# Nanobody substitutions at the surface of a YbjN domain

The target is a YbjN domain-containing protein from Cytophagales.

Target sequence: MIATANPATNKHVQNYLRGLAEEVNGKYTDYSDDTIIVTIPLSDGRYQNVKGYIIPRGDGVMLEFMSKVCKMEDYPNISLAELLELNNGLCYSKILLKDGYVEVGSSTKYELCTYDQVRYMIFEVARVADELEHRFTGADVY

Starting nanobody, numbered sequentially rather than by an antibody scheme: EVQLVESGGGVVQPGGSLRLSCVASRIINMLISVAWYRQTPGNQRDWLATINLGGSTNYADSVKGRFTVSRDNAKNTVYLQMNSLRPEDTALYYCRDLLGGYWGQGTLVTVSS

Predicted structure:
């Protein structure tokens, strides 16, 4: 049981994601053969970067999307219970803790998803990360 | 910030129906998780129903079977269909963006003869 994403498969997936970014008036950046950045426009002229990974798994490809929110040690008043409760309202993504950071992540098998599902995954990751970032880093700014 | 506008309130007879709408007023984004509440004078806002981006719903026991929440993601709009209305359903109805904690201004529903 060996699966390896190859350059042709990655190119196909990248073109798919580029089309999605254009549809939502976002920006697509090729970072490497297996890593992309989609910049999503949000409310009030804000944008959120969503990093995408093309990861071989078994006989197919996993798409992983993530956006980093903040380093926990910089914001000691973060309520972990509140973060867990927010996860109850999410459909495609989850709020996680990884290596001292709050992140929002989502993943799917490329071969099993629809265009709309990937679109919703990316938007949910972007909107949740932006809202949490705003809440924790900019809550006192007027 | 996301701003929400409710509409569709009005006066209706007992047993009647109304459909409320909740629209985000600044739209490039999708509403993610939205809830409906209602409030009578002198009381706290009561939770009624919630819907997530994928369409999964949850309801308070007091409205199950009579109220249905739905969404149209292309219009960035969430709806509350209220059937078999009773005088005790008279209230100011609010939608809330649960992710950001933002409230709309409310729309009044009056159920009376």
């Amino acid at each position: 049981m060996i699966a390896t994403a190859n350059p042709a498969t990655n190119k196909h997936v990248q073109n798919y994601l580029r089309g999605l970014a254009e549809e939502v008036n976002g920006k697509y950046t090729d970072y490497s053969d297996d890593t992309i950045i989609v910049t999503i426009p949000l409310s009030d002229g804000r944008y959120q970067n969503v990093k995408g990974y093309i990861i071989p798994r078994g006989d197919g490809v996993m798409l992983e999307f993530m956006s980093k929110v903040c380093k926990m040690e910089d914001y000691p008043n973060i309520s972990l219970a509140e973060l867990l409760e927010l996860n109850n309202g999410l459909c495609y993504s989850k709020i996680l803790l990884k290596d001292g950071y709050v992140e929002v992540g989502s993943s799917t098998k490329y071969e099993l998803c629809t265009y709309d599902q990937v679109r919703y995954m990316i938007f949910e990751v972007a909107r949740v990360a932006d809202e949490l970032e705003h809440r924790f880093t900019g809550a006192d700014v007027y | 910030e996301v701003q929400l506008v409710e509409s569709g309130g009005g006066v209706v007879q007992p047993g009647g129906s109304l459909r409320l709408s909740c629209v985000a007023s600044r739209i490039i984004n999708m509403l993610i998780s939205v809830a409906w509440y209602r409030q009578t004078p002198g009381n706290q806002r009561d939770w009624l129903a919630t819907i997530n981006l994928g369409g999964s719903t949850n309801y308070a026991d007091s409205v199950k079977g009579r109220f249905t929440v739905s969404r149209d993601n292309a219009k960035n709009t969430v709806y509350l269909q209220m059937n078999s209305l009773r005088p005790e359903d008279t209230a100011l109805y609010y939608c809330r963006d649960l992710l950001g904690g933002y409230w709309g201004q409310g729309t009044l529903v009056t159920v009376s003869s």

All structures and binding effects described here are computed, not measured, and may be mistaken.

## Contacts across the three binding loops

Round 1 combines L53F in the binder's CDR2 with L98Q and L99I in CDR3, and the predicted effect is negative. F53 keeps leucine's target partners, Y92, Y120 and E124, while position 98 stays marginal. I99 retains the backbone hydrogen bond to target R135 but stops packing against R127, perhaps because isoleucine branches closer to the backbone.

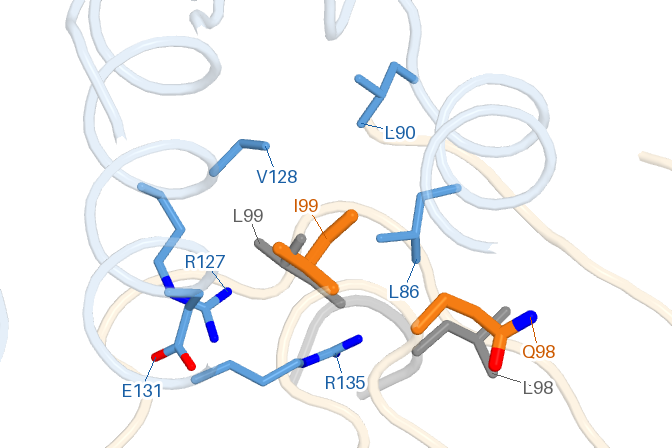
L99I and L98Q near target R127, V128, E131 and R135, with old side chains gray, new ones orange and target residues blue. The close-ups each come from a single predicted structure, whose polar contacts are dashed; only those that persist from model to model count as bonds in the text.

Round 2 pairs N29V with L53F and is predicted to be very harmful. Binder N29 originally rests against target R127, and valine replaces its polar amide with a branched hydrocarbon. The variant cannot be placed reliably on the target, so its contacts are unknown.

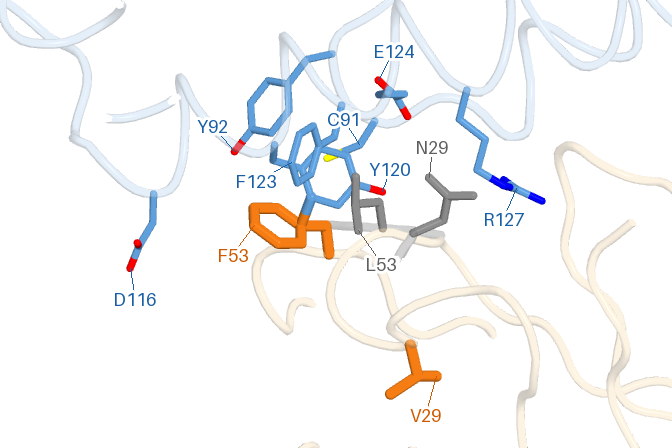
L53F and N29V with target Y92, Y120, F123 and R127.

Round 3 pairs I28T with L53F, and the predicted effect is positive. Whereas I28 simply lies against target P41, T28 hydrogen-bonds to that residue's backbone and packs against target V24, I40 and F123. Threonine's hydroxyl and methyl plausibly suit this mix of exposed backbone and nonpolar side chains. F53 trades target E124 for C91 and stays against the aromatic Y92 and Y120.

Elsewhere, binder N29 gains a hydrogen bond to the backbone of target S43, and binder R26 meets target P41 and L42, while binder I32 and S33 draw away from target R127 and G89, respectively. Both substitutions enter the running best, although their contributions are not separated.

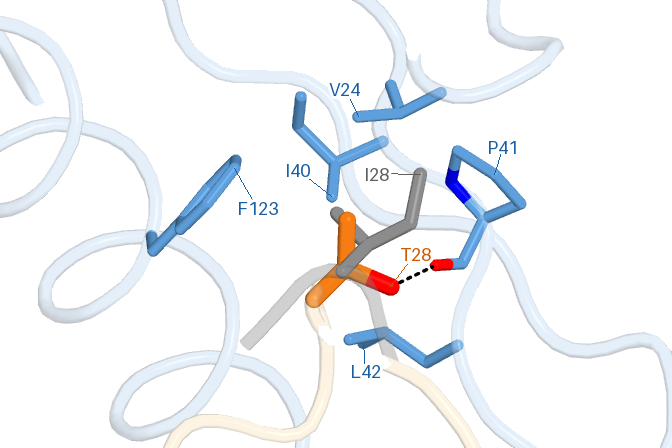
I28T among target V24, I40, P41 and F123, with the old binder laid onto the new pose.

## CDR1 and its neighbouring loops

Round 4 introduces I27L, N29Y and S33T, with a strongly negative predicted effect. No dependable binding arrangement emerges. Binder I27 and S33 only graze the target in the running best, so replacing the amide that bonds to target S43 with a bulky ring is a likely, but unproven, cause.

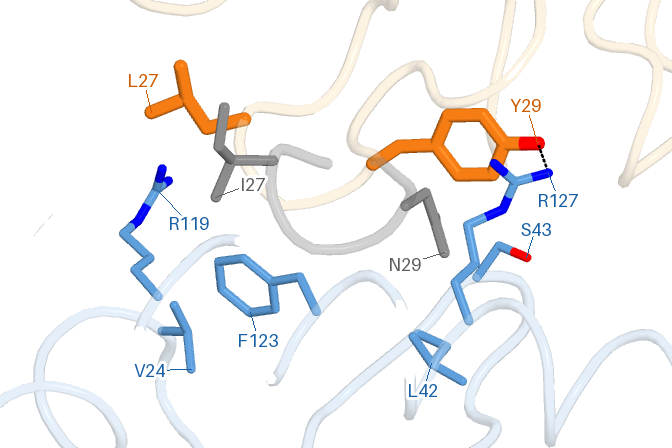
N29Y and I27L near target V24, L42, S43 and F123.

In round 5, S33L with L99I is predicted to be harmful. L33 makes fuller contact with target G89, but I99 loses target V128, and binder R26 and N29 lose their packing against target P41 and L42. The added nonpolar contact apparently fails to offset these losses.

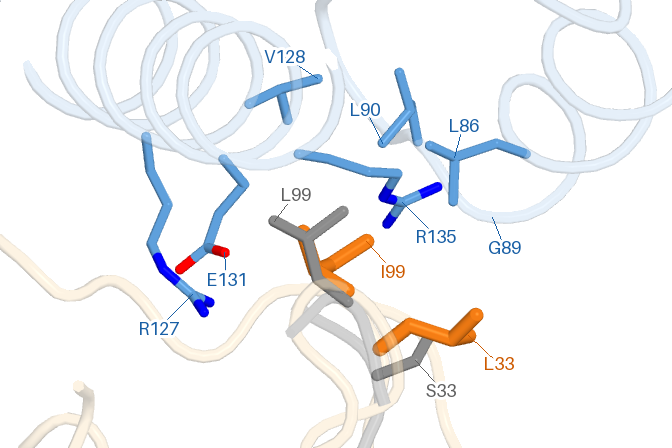
L99I and S33L with target G89, R127, V128 and E131.

Round 6 brings together T28L, N29I and I32V, and the predicted effect is strongly negative. The model finds no convincing placement. Leucine and isoleucine cannot form side-chain hydrogen bonds to target P41 and S43, and valine shortens a side chain that reaches target L90 and E124. Any of these changes could contribute.

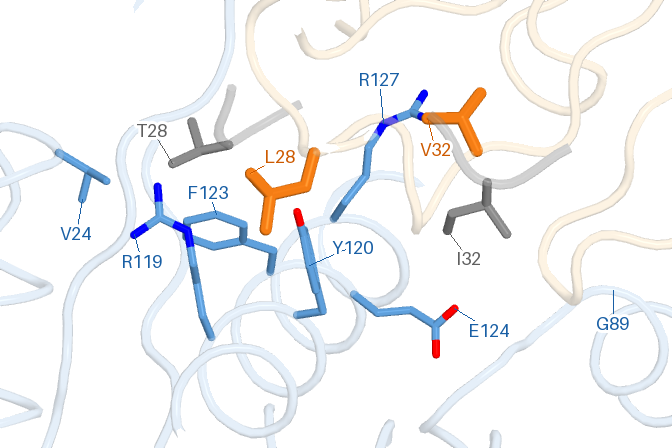
T28L and I32V near target V24, F123 and E124, with the variant laid onto the earlier design's pose.

Round 7 applies L98Q and L99I, which together are predicted to be harmful. Neither residue at binder position 98 makes a lasting target contact. I99 keeps target E131 and the bond to R135 but loses R127 and V128. This points to poorer packing at position 99, although an indirect effect of Q98 remains possible.

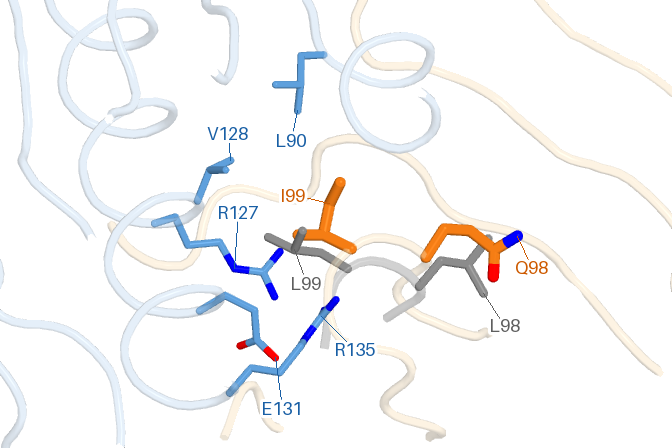
L99I and L98Q beside target R127, V128, E131 and R135.

For T28R and N29D in round 8, the predicted effect is strongly negative. The variant's position on the target is uncertain. Arginine may be too long for threonine's place beside target V24, I40 and F123, while aspartate keeps asparagine's size but adds charge and removes its side-chain hydrogen-bond donor.

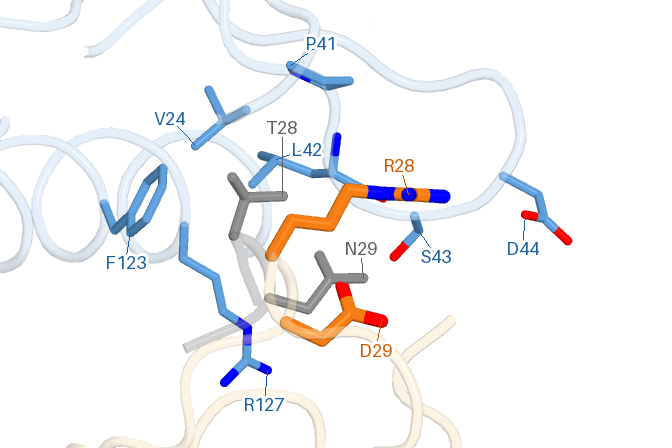
T28R and N29D near target P41, S43, D44 and F123.

Round 9 combines N29G, F53L and L99I and is predicted to be harmful. G29 gives up the bonds to target S43, L53 exchanges target C91 for E124, and I99 loses target R127. CDR1 also rearranges: binder T28 leaves target I40, binder I27 and I32 meet target R127, and binder R26 swaps its packing for a salt bridge to target D44. These new contacts seem insufficient compensation.

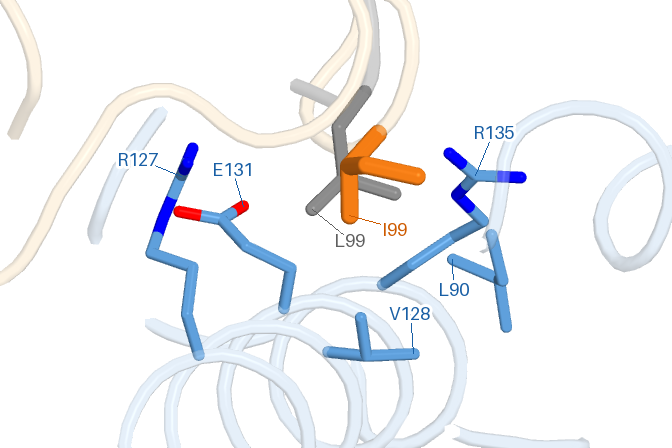
L99I with target L90, R127, V128, E131 and R135.

Round 10, I27R with L99I, is predicted to be very harmful. No trustworthy complex is available to explain why. Binder I27 lightly brushes target V24, R119 and F123, so arginine could bring like charges together. Because the earlier L99I variants retain a defined interface, suspicion falls on I27R or the combination.

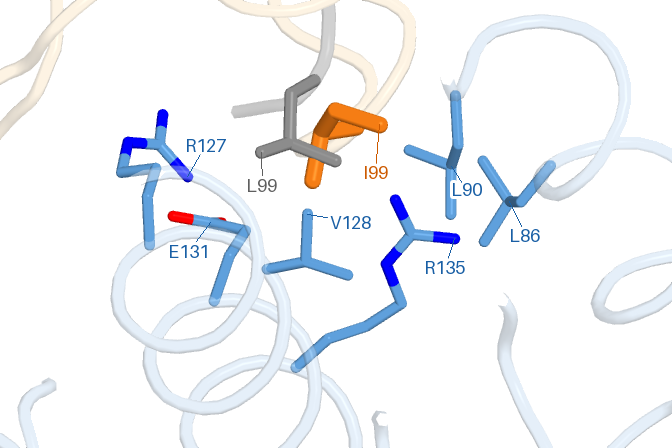
L99I near target L86, L90, V128 and E131.

Round 11 makes T28Y and N29L, and the predicted effect is strongly negative. The binder has no well-defined placement. Tyrosine has a hydroxyl, like threonine, but carries it on a large ring that probably cannot reproduce the bond to target P41. Leucine has no polar side-chain group to offer target S43.

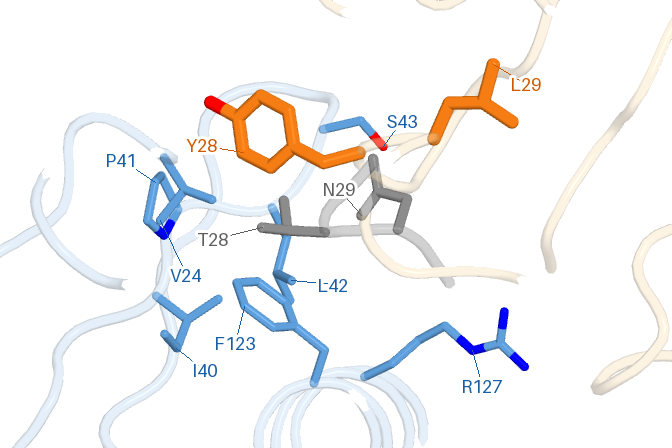
T28Y and N29L among target V24, I40, P41 and S43.

## The loops facing the target helices

In round 12, the pair S33F and F53I is predicted to be harmful. F33 rests on target G89, but I53 keeps only target Y92, losing C91 and Y120. Other contacts shift, with binder N73 gaining target Y120 and binder M30 losing target E124. The result is consistent with a broad ring at position 53 covering this patch better than isoleucine.

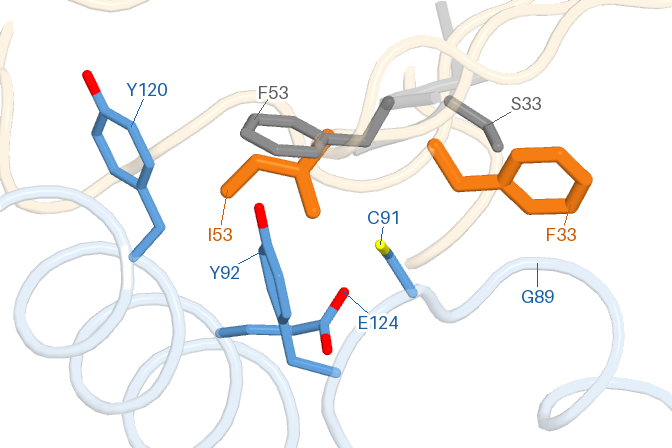
F53I and S33F with target G89, C91, Y92 and Y120.

In round 13, the set R26I, S33N and L99F is predicted to be helpful. F99 gives up target R127 but reaches the leucines L86, L90 and L132, while keeping V128, E131 and the backbone bond to R135. The larger ring plausibly fills a hydrophobic patch that leucine only partly covers.

I26 lies against target L42 and S43 instead of P41 and L42, binder N29 stops packing against L42, and N33 only skims target G89. F99 offers the clearest explanation but is not tested alone, and all three substitutions join the running best.

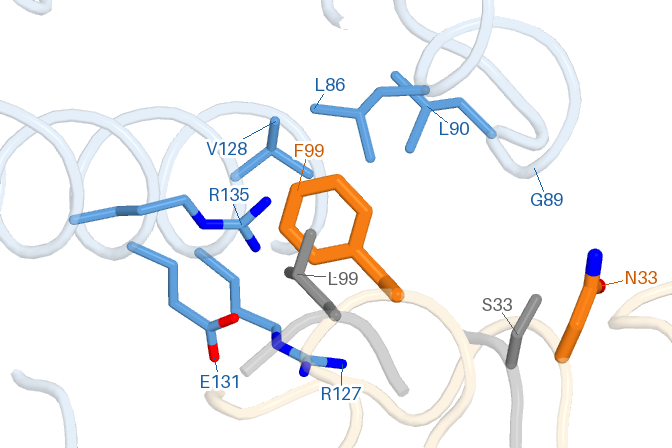
L99F and S33N near target L86, G89, L90, V128 and E131.

Round 14 introduces L31R, F53L and F99P, with a strongly negative predicted effect. The modelled complex is too uncertain to interpret. Proline removes the ring that meets the target leucines and constrains a backbone that bonds to target R135. In addition, R31 may be repelled by target R127, and position 53 loses its aromatic surface.

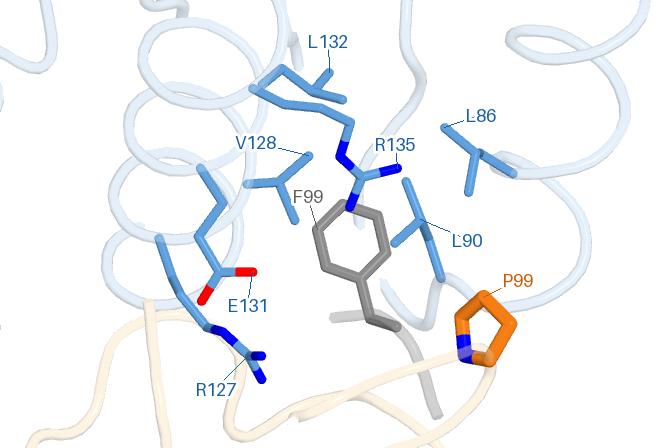
F99P near target L86, L90, L132 and R135, with the variant laid onto the earlier design's pose.

Round 15 combines M30W, G100S and Y102L and is predicted to be very harmful. No reliable interface results. Flexible binder M30 fits against target Y120, F123 and E124, where rigid tryptophan may be too large. Serine may also restrict CDR3, and leucine removes the ring lying against target E131, so the cause remains unresolved.

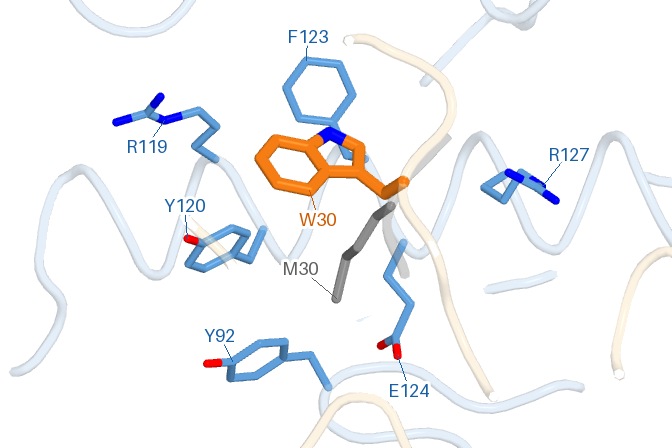
M30W among target Y120, F123, E124 and R127.

## The interface as a whole

The overall best is the design from round 13, which carries R26I, I28T, S33N, L53F and L99F. Their combined predicted effect relative to the start is strongly positive, and the interface is modelled with confidence.

Final nanobody sequence: EVQLVESGGGVVQPGGSLRLSCVASIITNMLINVAWYRQTPGNQRDWLATINFGGSTNYADSVKGRFTVSRDNAKNTVYLQMNSLRPEDTALYYCRDLFGGYWGQGTLVTVSS

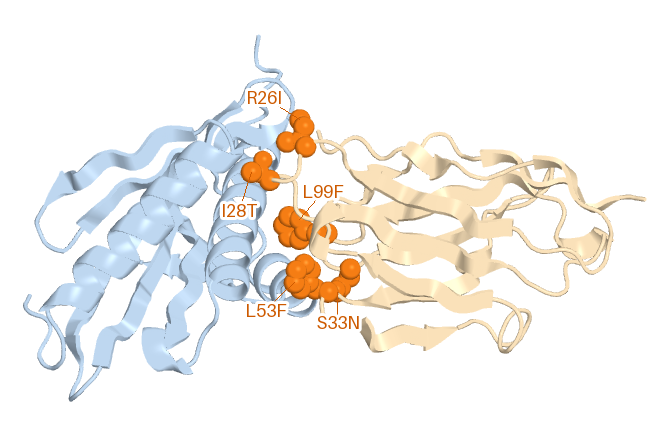
The whole final complex, with the target pale blue, the binder pale orange and side chains that differ from the start as orange spheres.

The predictions favor compact polar side chains where CDR1 meets the target strand: threonine at binder position 28 for the backbone of target P41, and asparagine at 29 for target S43. Beside them, nonpolar binder M30 and I32 cover the target helix around E124. Phenylalanine is favored at binder position 53, against target C91, Y92 and Y120, and at 99, against the target leucines and V128, with the backbone bond to R135 preserved. Binder D97, which is never varied, adds a salt bridge to target R127.

The predictions argue against bulky residues at binder position 28, replacement of N29 and isoleucine at 99, since every variant with one of these fares worse. Arginine at binder position 27 or 31, near target arginines, also warrants caution, as do tryptophan at 30 and proline at 99. All these preferences are inferred from combined substitutions, but together they favor a binder with small hydrogen-bonding groups along the target strand and aromatic rings on its hydrophobic patches.